# A nanobody against a Bacillus LXG domain-containing protein

The starting design is a 119-residue nanobody resting against a largely helical surface of its target, an LXG domain-containing protein from Bacillus. Every structure and every effect on binding described here comes from computation, not experiment.

Target sequence: MNAKLSEYGKYLQNMGSILIKLSDEIVFLSNSSGEDTHQKLVAYTKNFDENLKGLKTTKPPNIILEEHSILIHGLNEMSNAFQHMINSIDYTENNFNVDEYNVSLSIINKNKNSLLNTVEQILNKIIHSLF

Starting nanobody: QVQLVESGGGLVQAGGSLRLSCTASGRLPSNYTMAWFRQAPGKEREFLATVLDIGDYPYYMDSVKGRFTISRDKGKNTVYLQMDSLKPEDTAVYYCTAKNIDDPDIDYWGQGTQVTVSS

The two are predicted to dock like this:
């Protein structure tokens, strides 16, 4: 009940930054292979998931409850897609499931702009409530 | 305790540009955000733009989106407002503010800087 807007705002801003930079990360991930790609994908996913956990465990302001629910749903789908990308790289078997990897990238690309729009909607409402 | 000092205002012809700065005394805690407002003669104070601390994520009112750009230095104690394609309607006193995100009744305001756009 006692939401800390500054704490929620911190995770929201971090997630927004992650999503904005996603296009550059996708280009890198598409042009890399093997263990180097796997390590970078794991690191990126860890950072994404830490901020997603922060958003899930921090109570949002009442004025954005609907947008928050939409955001969490979309971010969970993104997290699952990142995990499928990680699993598609089996460097211990010297194998790479290109189809699974590309399907996951397609899901990420399709959802990125919708999620950024939702982040913008939440920021809009928060900022108008402050000012 | 926090003092905000604006600078960079002045007289400019329509279509011209100005860059405003606002410096906070010391470093603001992460639970504050900085914003620009303006007040034209006889009108209410109008929110223009803010940049949230982490991620440098700017937000603008539609009336200035695409013409004004807010930014912040790496020390996070100075915020800038680059104003391009200025119109006579932009004539106003421009104010910098810092507002506590967790308690919106706690805020700081600068003294303001005059911007005059001549036709």
């Amino acid at each position: 009940m006692n939401a800390k807007l500054s704490e929620y705002g911190k995770y929201l801003q971090n997630m927004g930054s992650i999503l904005i930079k996603l296009s550059d990360e996708i280009v890198f991930l598409s042009n890399s292979s093997g263990e180097d790609t796997h390590q970078k994908l794991v690191a990126y996913t860890k950072n994404f998931d830490e901020n997603l956990k922060g958003l899930k465990t921090t109570k949002p302001p009442n004025i954005i409850l609907e947008e928050h629910s939409i955001l969490i749903h979309g971010l969970n789908e993104m997290s699952n897609a990142f995990q499928h990308m990680i699993n598609s790289i089996d460097y211990t078997e010297n194998n790479f499931n290109v189809d699974e990897y590309n399907v996951s990238l397609s899901i990420i690309n399709k959802n990125k702009n919708s999620l950024l729009n939702t982040v913008e909607q939440i920021l809009n409402k928060i900022i108008h409530s402050l000012f | 305790q926090v003092q905000l000092v604006e600078s960079g205002g002045g007289l400019v012809q329509a279509g011209g540009s100005l860059r405003l700065s606002c410096t906070a005394s010391g470093r603001l805690p992460s639970n504050y955000t900085m914003a620009w407002f303006r007040q034209a003669p006889g009108k209410e104070r109008e929110f223009l733009a803010t940049v949230l601390d982490i991620g440098d994520y700017p937000y603008y009112m539609d009336s200035v989106k695409g013409r004004f750009t807010i930014s912040r230095d790496k020390g996070k104690n100075t915020v800038y407002l680059q104003m391009d394609s200025l119109k006579p309607e932009d004539t106003a006193v421009y104010y910098c503010t810092a507002k506590n995100i967790d308690d919106p009744d706690i805020d700081y305001w600068g003294q303001g800087t005059q911007v005059t756009v001549s036709s």

Numbering runs sequentially along each chain, not by an antibody scheme. Target residues are labelled as such; all others belong to the nanobody.

Ala35 of CDR1 and framework residues Phe37 and Phe47 gather around target Phe131. In CDR2, Tyr57 and Tyr59 lie along the helix bearing target Glu120, Leu123 and Ile127. CDR3 bridges target Leu130 and target Leu5 and Ser6. Each round is compared with the working design, the best so far.

## CDR2 and CDR3 across the helical face

Round 1. Asp53 in CDR2 grazes target Gln13. In CDR3, Lys99 rests on target Leu130 and Phe131, and Ile101 on target Leu5 and Leu130. True or false: p.Asp53Tyr + p.Lys99Tyr + p.Ile101Leu changes binding very little?

Result: False; predicted binding deteriorates. No reliable pose emerges, and no single replacement can be blamed.

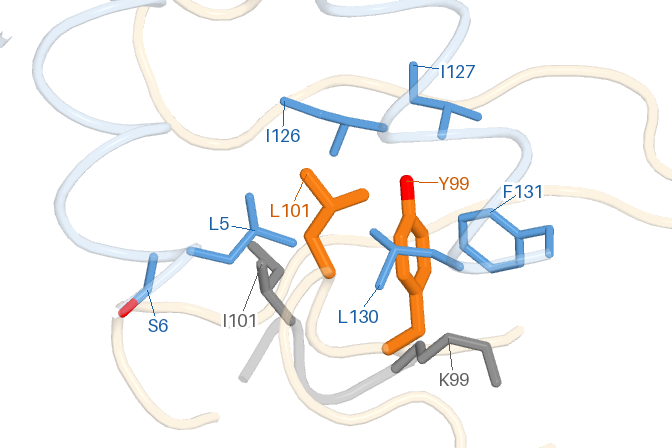
Round 1's p.Ile101Leu and p.Lys99Tyr, overlaid on the earlier pose near target Leu5, Leu130 and Phe131, with old side chains gray, new ones orange and target residues blue. These views use one predicted model apiece and draw its polar contacts as dashes; the text follows the consensus of the predictions, so the two can differ.

Round 2. Thr50 in CDR2 just brushes target Ile127. Does p.Thr50Asp compromise binding?

Result: Yes, binding is predicted to suffer. The pose is uncertain, but a charge beside this hydrophobic patch is plausibly costly.

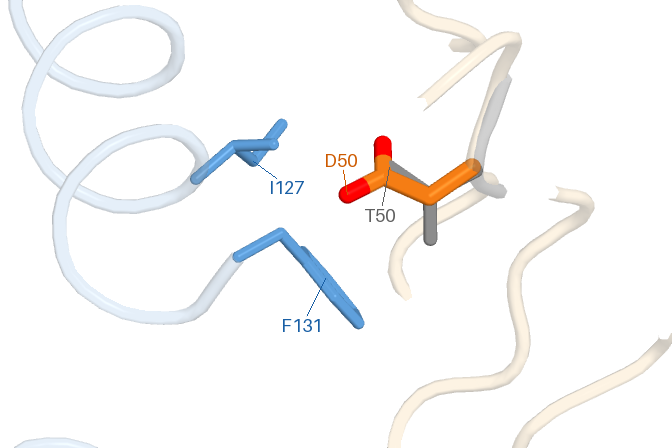
p.Thr50Asp, overlaid on the earlier pose near target Ile127 and Phe131.

Round 3. Leu52 in CDR2 has no consistent target contact. Is p.Leu52His worth making?

Result: Not for binding; little change is expected. His52 meets target Leu123 and Ile127, and Ile54 reaches target Gly16, yet these additions bring no clear benefit. Leu52 stays.

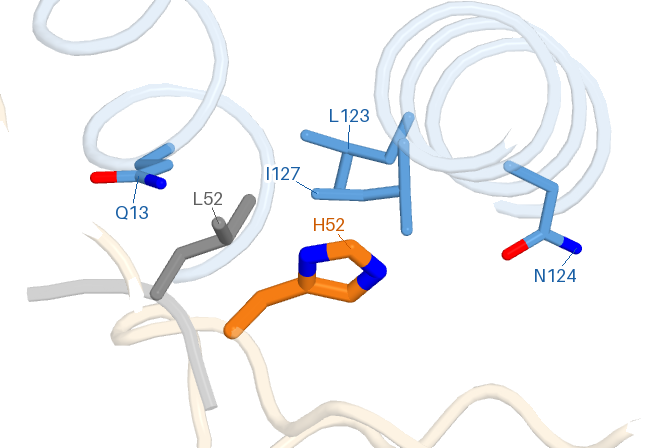
p.Leu52His with target Gln13, Leu123, Asn124 and Ile127.

Round 4. Asp53 skims target Gln13, Lys99 lies on target Leu130 and Phe131, and Asp107 in CDR3 has no regular contact. Does p.Asp53Pro + p.Lys99Leu + p.Asp107Glu leave binding intact?

Result: Yes, and predicted binding improves greatly, so all three enter the working design. Each position touches what it did before, leaving the gain unexplained by contacts. Proline may stiffen CDR2, and leucine removes a charge beside hydrophobic residues, but the credit cannot be divided.

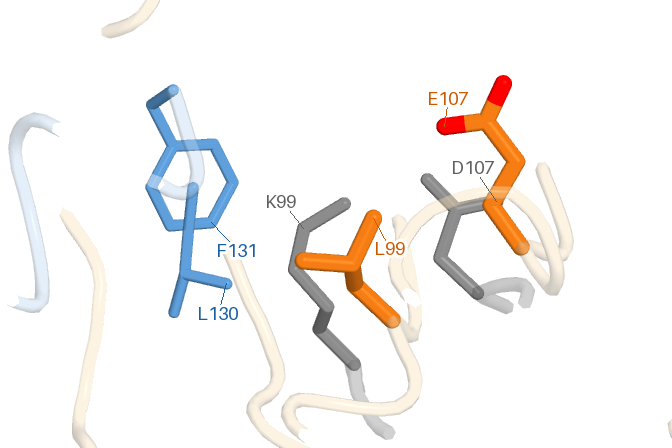
p.Lys99Leu and p.Asp107Glu with target Leu130 and Phe131.

## The CDR2 loop at target Gln13

Round 5. The backbone of Gly55 hydrogen-bonds to target Gln13. Where does p.Gly55Thr belong: stronger binder, weaker binder or no change?

Result: A much weaker binder is predicted, with no dependable pose. Threonine branches right beside the backbone, which may not suit this loop's shape.

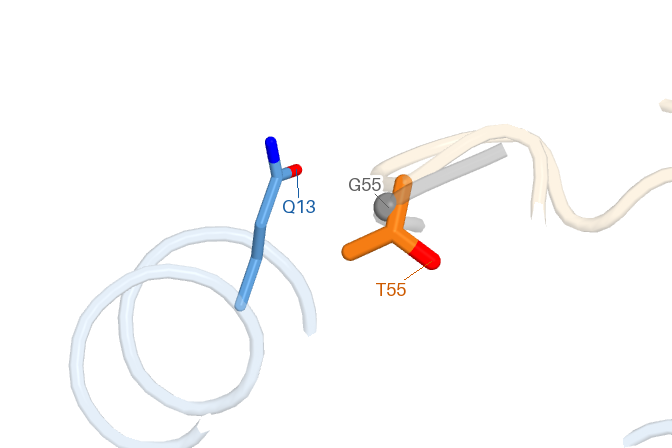
p.Gly55Thr, overlaid on the earlier pose near target Gln13.

Round 6. Gly55 still offers only its backbone bond to target Gln13. True or false: p.Gly55Leu makes little difference to binding?

Result: False; predicted binding improves, and Leu55 joins the working design. It keeps the bond and packs against target Leu12 and Gln13. Leu52 now reaches target Leu123 and Ile126, and Tyr59 meets target His128. Leucine branches farther out than threonine, probably adding nonpolar contact without straining the loop.

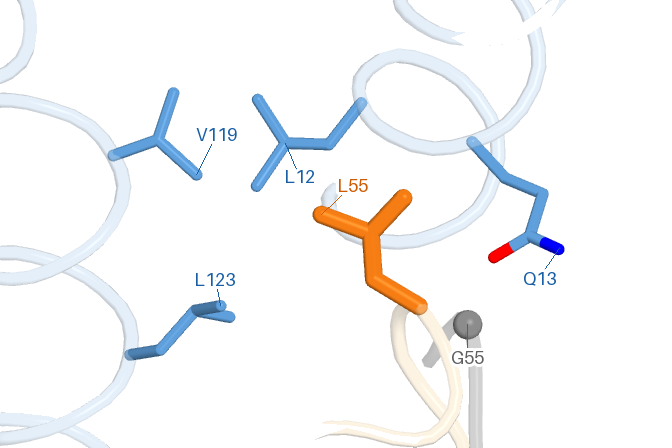
p.Gly55Leu with target Leu12, Gln13, Val119 and Leu123.

## CDR3 and the target's chain ends

Round 7. Ile106 makes no lasting contact with the target. Does p.Ile106Asp compromise binding?

Result: It doesn't; binding is predicted to strengthen, and the working design takes on Asp106. This residue also stays clear of the target, while Leu55 gains target Gly16 and Pro104 loses its packing against target Leu130. The contacts offer no clear explanation; an indirect effect on CDR3 shape is possible.

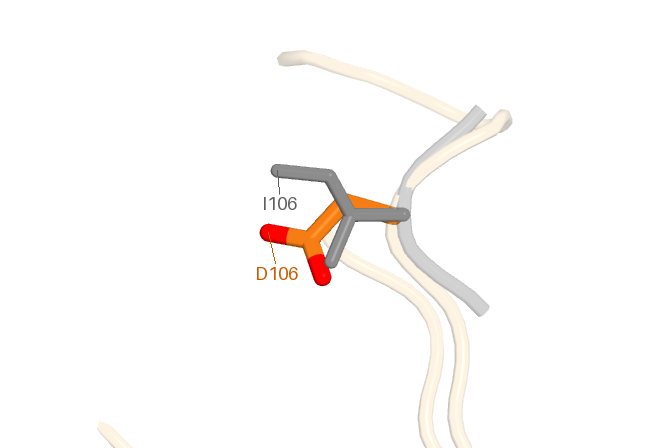
p.Ile106Asp, with no target residue near enough to draw.

Round 8. Leu99 sits against target Leu130 and Phe131. Would p.Leu99Gln be worthwhile?

Result: Not for binding, which is predicted to stay about level. Gln99 keeps only target Leu130, suggesting that this position need not be hydrophobic. Leu99 remains.

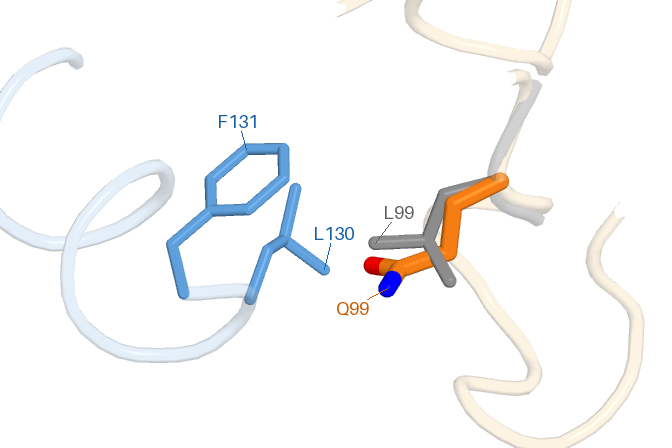
p.Leu99Gln with target Leu130 and Phe131.

Round 9. Asp102 packs against target Lys4 and Ser6, and hydrogen-bonds to target Ser6 and to the backbone of target Leu5 and Ser6. Does p.Asp102Asn leave binding intact?

Result: No, it impairs predicted binding and is dropped. Asn102 retains only the backbone bonds, and Ile101 loses target Ser6. A negative charge probably suits this spot, where a helix begins with exposed backbone NH groups and a lysine lies nearby.

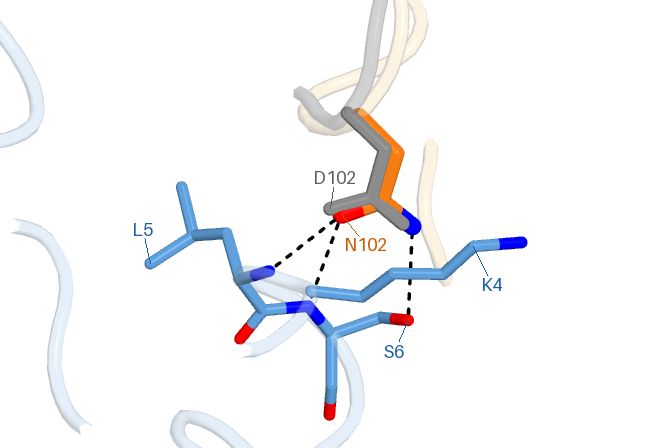
p.Asp102Asn with target Lys4, Leu5 and Ser6.

Round 10. Ile101 touches target Leu5, Ser6 and Leu130. Is p.Ile101Val a stronger binder, a weaker binder or no change?

Result: Essentially no change is predicted. Valine reaches the same three residues, so isoleucine's extra carbon seems dispensable. The working design keeps Ile101.

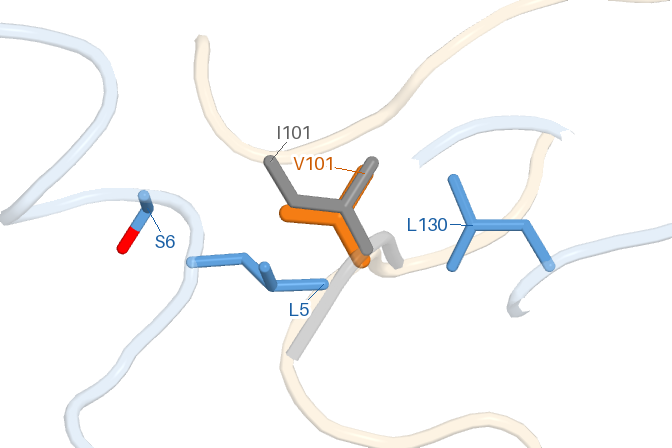
p.Ile101Val with target Leu5, Ser6 and Leu130.

Round 11. Asp102 holds its hydrogen bonds at target Leu5 and Ser6. True or false: p.Asp102Trp hardly changes binding?

Result: False; predicted binding deteriorates sharply. Trp102 lies against target Leu5, Tyr8, Gly9, Leu12 and Ile126, but the hydrogen bonds vanish and the nanobody shifts. Phe47 gains target Ile127, while Thr33, Ala35 and Thr50 lose target Phe131. Broad packing apparently cannot replace the small charged anchor.

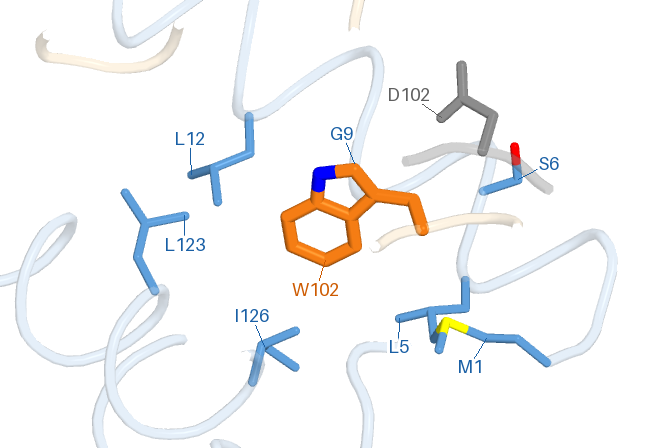
p.Asp102Trp near target Leu5, Ser6, Gly9, Leu12 and Ile126, with the old binder overlaid on the new pose.

## CDR2 along the two helices

Round 12. Leu55 packs against target Gln13 and Gly16, and its backbone bonds to target Gln13. Does p.Leu55Gln compromise binding?

Result: Yes, severely, in the prediction. Gln55 preserves both interactions with target Gln13 but loses target Gly16. A nonpolar side chain probably covers the helix surface left open by that glycine better than an amide does.

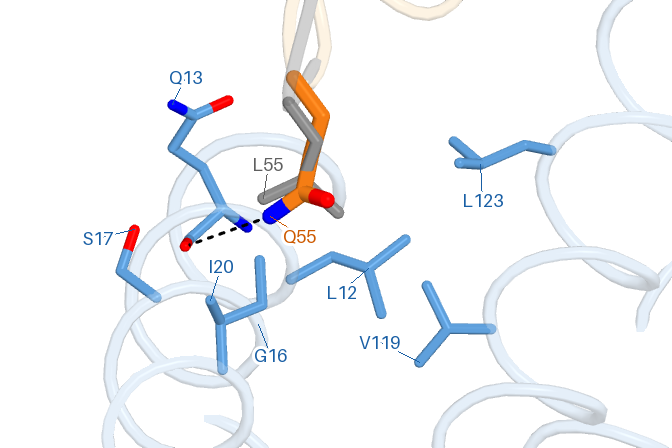
p.Leu55Gln with target Leu12, Gln13, Gly16, Ile20 and Leu123.

Round 13. Tyr57 hydrogen-bonds to target Glu120 and Asn124, and packs against both as well as target Leu123 and Ile127. Is p.Tyr57Met worth trying?

Result: Probably not; predicted binding falls steeply. Met57 keeps only target Leu123. Thr33 loses target Phe131, Thr50 loses target Ile127, and Leu55 loses its backbone bond. Tyrosine's combination of a flat ring and a hydroxyl seems to steady the wider interface.

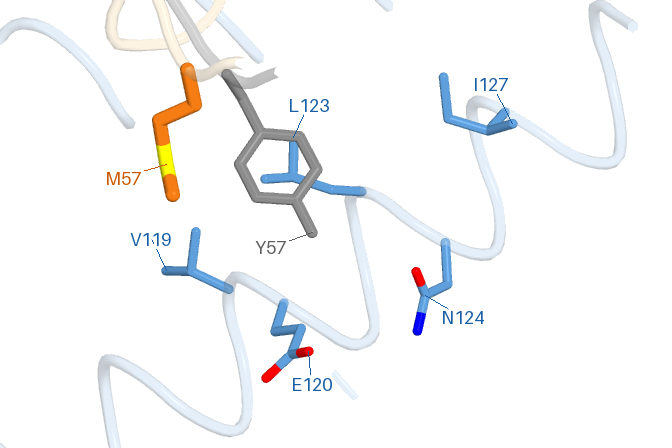
p.Tyr57Met with target Glu120, Leu123, Asn124 and Ile127.

Round 14. Leu55 still covers target Gln13 and Gly16. Does p.Leu55Asn leave binding intact?

Result: No, predicted binding is badly impaired. Asn55 keeps the interactions with target Gln13 and adds a hydrogen bond to that residue's backbone, but misses target Gly16. The pose moves, taking Ile54 off target Gly9 and Leu12, and Thr50 off target Ile127. Asparagine resembles leucine in shape, so polarity is the likely problem.

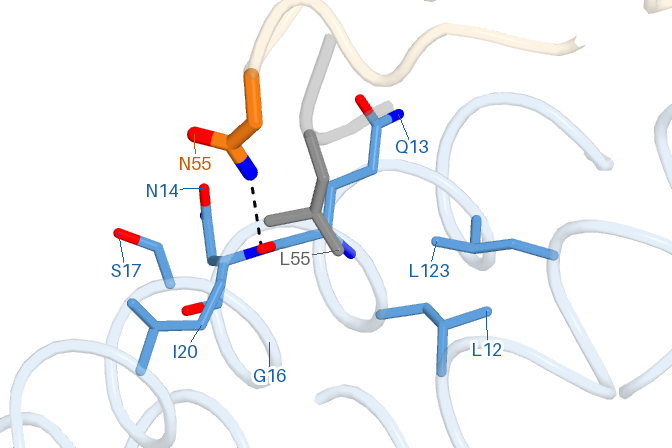
p.Leu55Asn with target Leu12, Gln13, Gly16, Ile20 and Leu123.

Round 15. Tyr57 spans target Glu120, Leu123, Asn124 and Ile127. Tyr59 rests on target Asn124 and Ile127 and hydrogen-bonds to target His128, while Pro104 in CDR3 grazes target Leu130. Which bin fits p.Tyr57Trp + p.Tyr59Ser + p.Pro104Val: stronger, weaker or unchanged?

Result: Far weaker, by prediction. In a shifted pose, Trp57 meets target Asn117, Glu120 and Gln121 without hydrogen bonds, Ser59 bonds to target Asn124 and His128, and Val104 packs against target Leu130. Leu52 and Pro53 gain contacts, but Thr33 and Ala35 leave target Phe131, and Thr50 leaves target Ile127. Losing both tyrosines may unseat the nanobody, though no replacement is isolated.

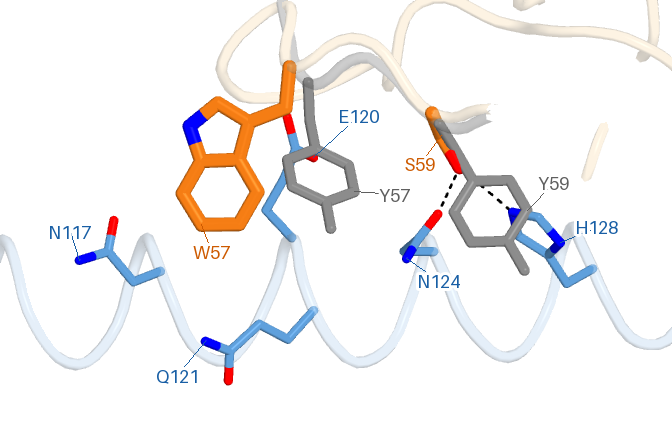
p.Tyr57Trp and p.Tyr59Ser near target Asn117, Glu120, Gln121, Asn124 and His128, with the old binder overlaid on the new pose.

## Positions 99 and 53 in CDR3 and CDR2

Round 16. Leu99 contacts target Leu130 and Phe131. True or false: p.Leu99Ile changes binding very little?

Result: True, as modelled. Ile99 keeps only target Phe131, whereas Gln99 kept only target Leu130, so neither contact appears essential by itself. Leu99 is retained.

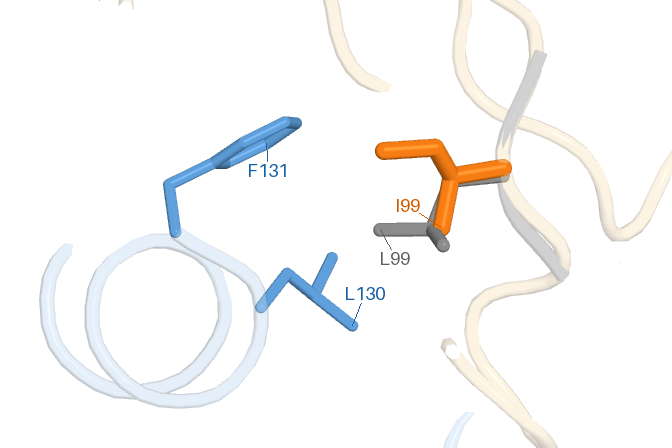
p.Leu99Ile with target Leu130 and Phe131.

Round 17. Pro53 makes only glancing contact with target Gln13. Does p.Pro53Gly compromise binding?

Result: Yes, a large loss is predicted. Gly53 has no consistent contact, Ile54 loses target Leu12 and Leu123, and Leu55 loses its backbone bond to target Gln13. Proline's rigidity probably holds these neighbors in place, which flexible glycine cannot do.

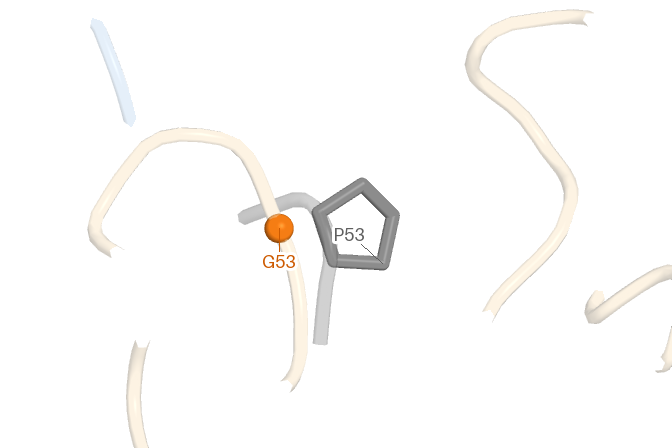
p.Pro53Gly, with no target residue close enough to show.

## What this target wants

The best design overall comes from round 7 and carries p.Asp53Pro + p.Gly55Leu + p.Lys99Leu + p.Ile106Asp + p.Asp107Glu. Its modelled interface is confident, and its predicted binding far exceeds that of the start.

Final nanobody: QVQLVESGGGLVQAGGSLRLSCTASGRLPSNYTMAWFRQAPGKEREFLATVLPILDYPYYMDSVKGRFTISRDKGKNTVYLQMDSLKPEDTAVYYCTALNIDDPDDEYWGQGTQVTVSS

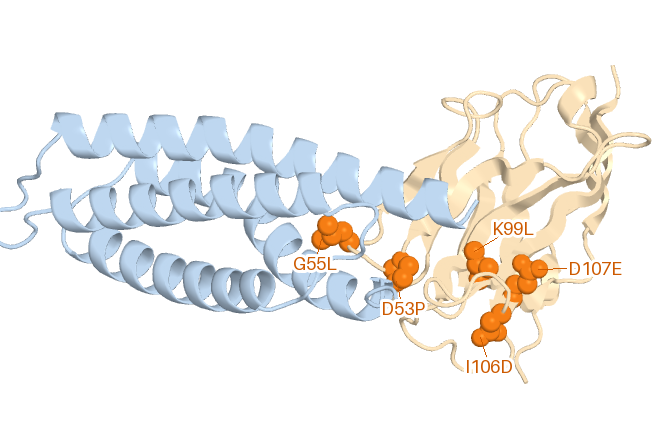
The final complex, with the target pale blue, the nanobody pale orange and side chains that differ from the start as orange spheres.

The predictions favor a firmly shaped CDR2: Pro53 supporting Ile54 against target Gly9, Leu12 and Leu123, and nonpolar Leu55 over target Gln13 and Gly16. They favor tyrosine at 57 for both packing and hydrogen bonds to target Glu120 and Asn124, with Tyr59 continuing along that helix. In CDR3, they favor small, negatively charged Asp102 at target Leu5 and Ser6 and, for less clear reasons, aspartate over isoleucine at 106.

Thr33, Ala35, Phe37, Phe47 and Thr50 surround target Phe131, and several large predicted losses coincide with that cluster loosening. There is latitude at 52 (leucine or histidine), 99 (leucine, isoleucine or glutamine) and 101 (isoleucine or valine).

The predictions argue against aspartate at 50, glycine at 53, threonine or an amide at 55, methionine at 57, and asparagine or tryptophan at 102. They also give little reason to pursue new contacts that displace the existing anchors.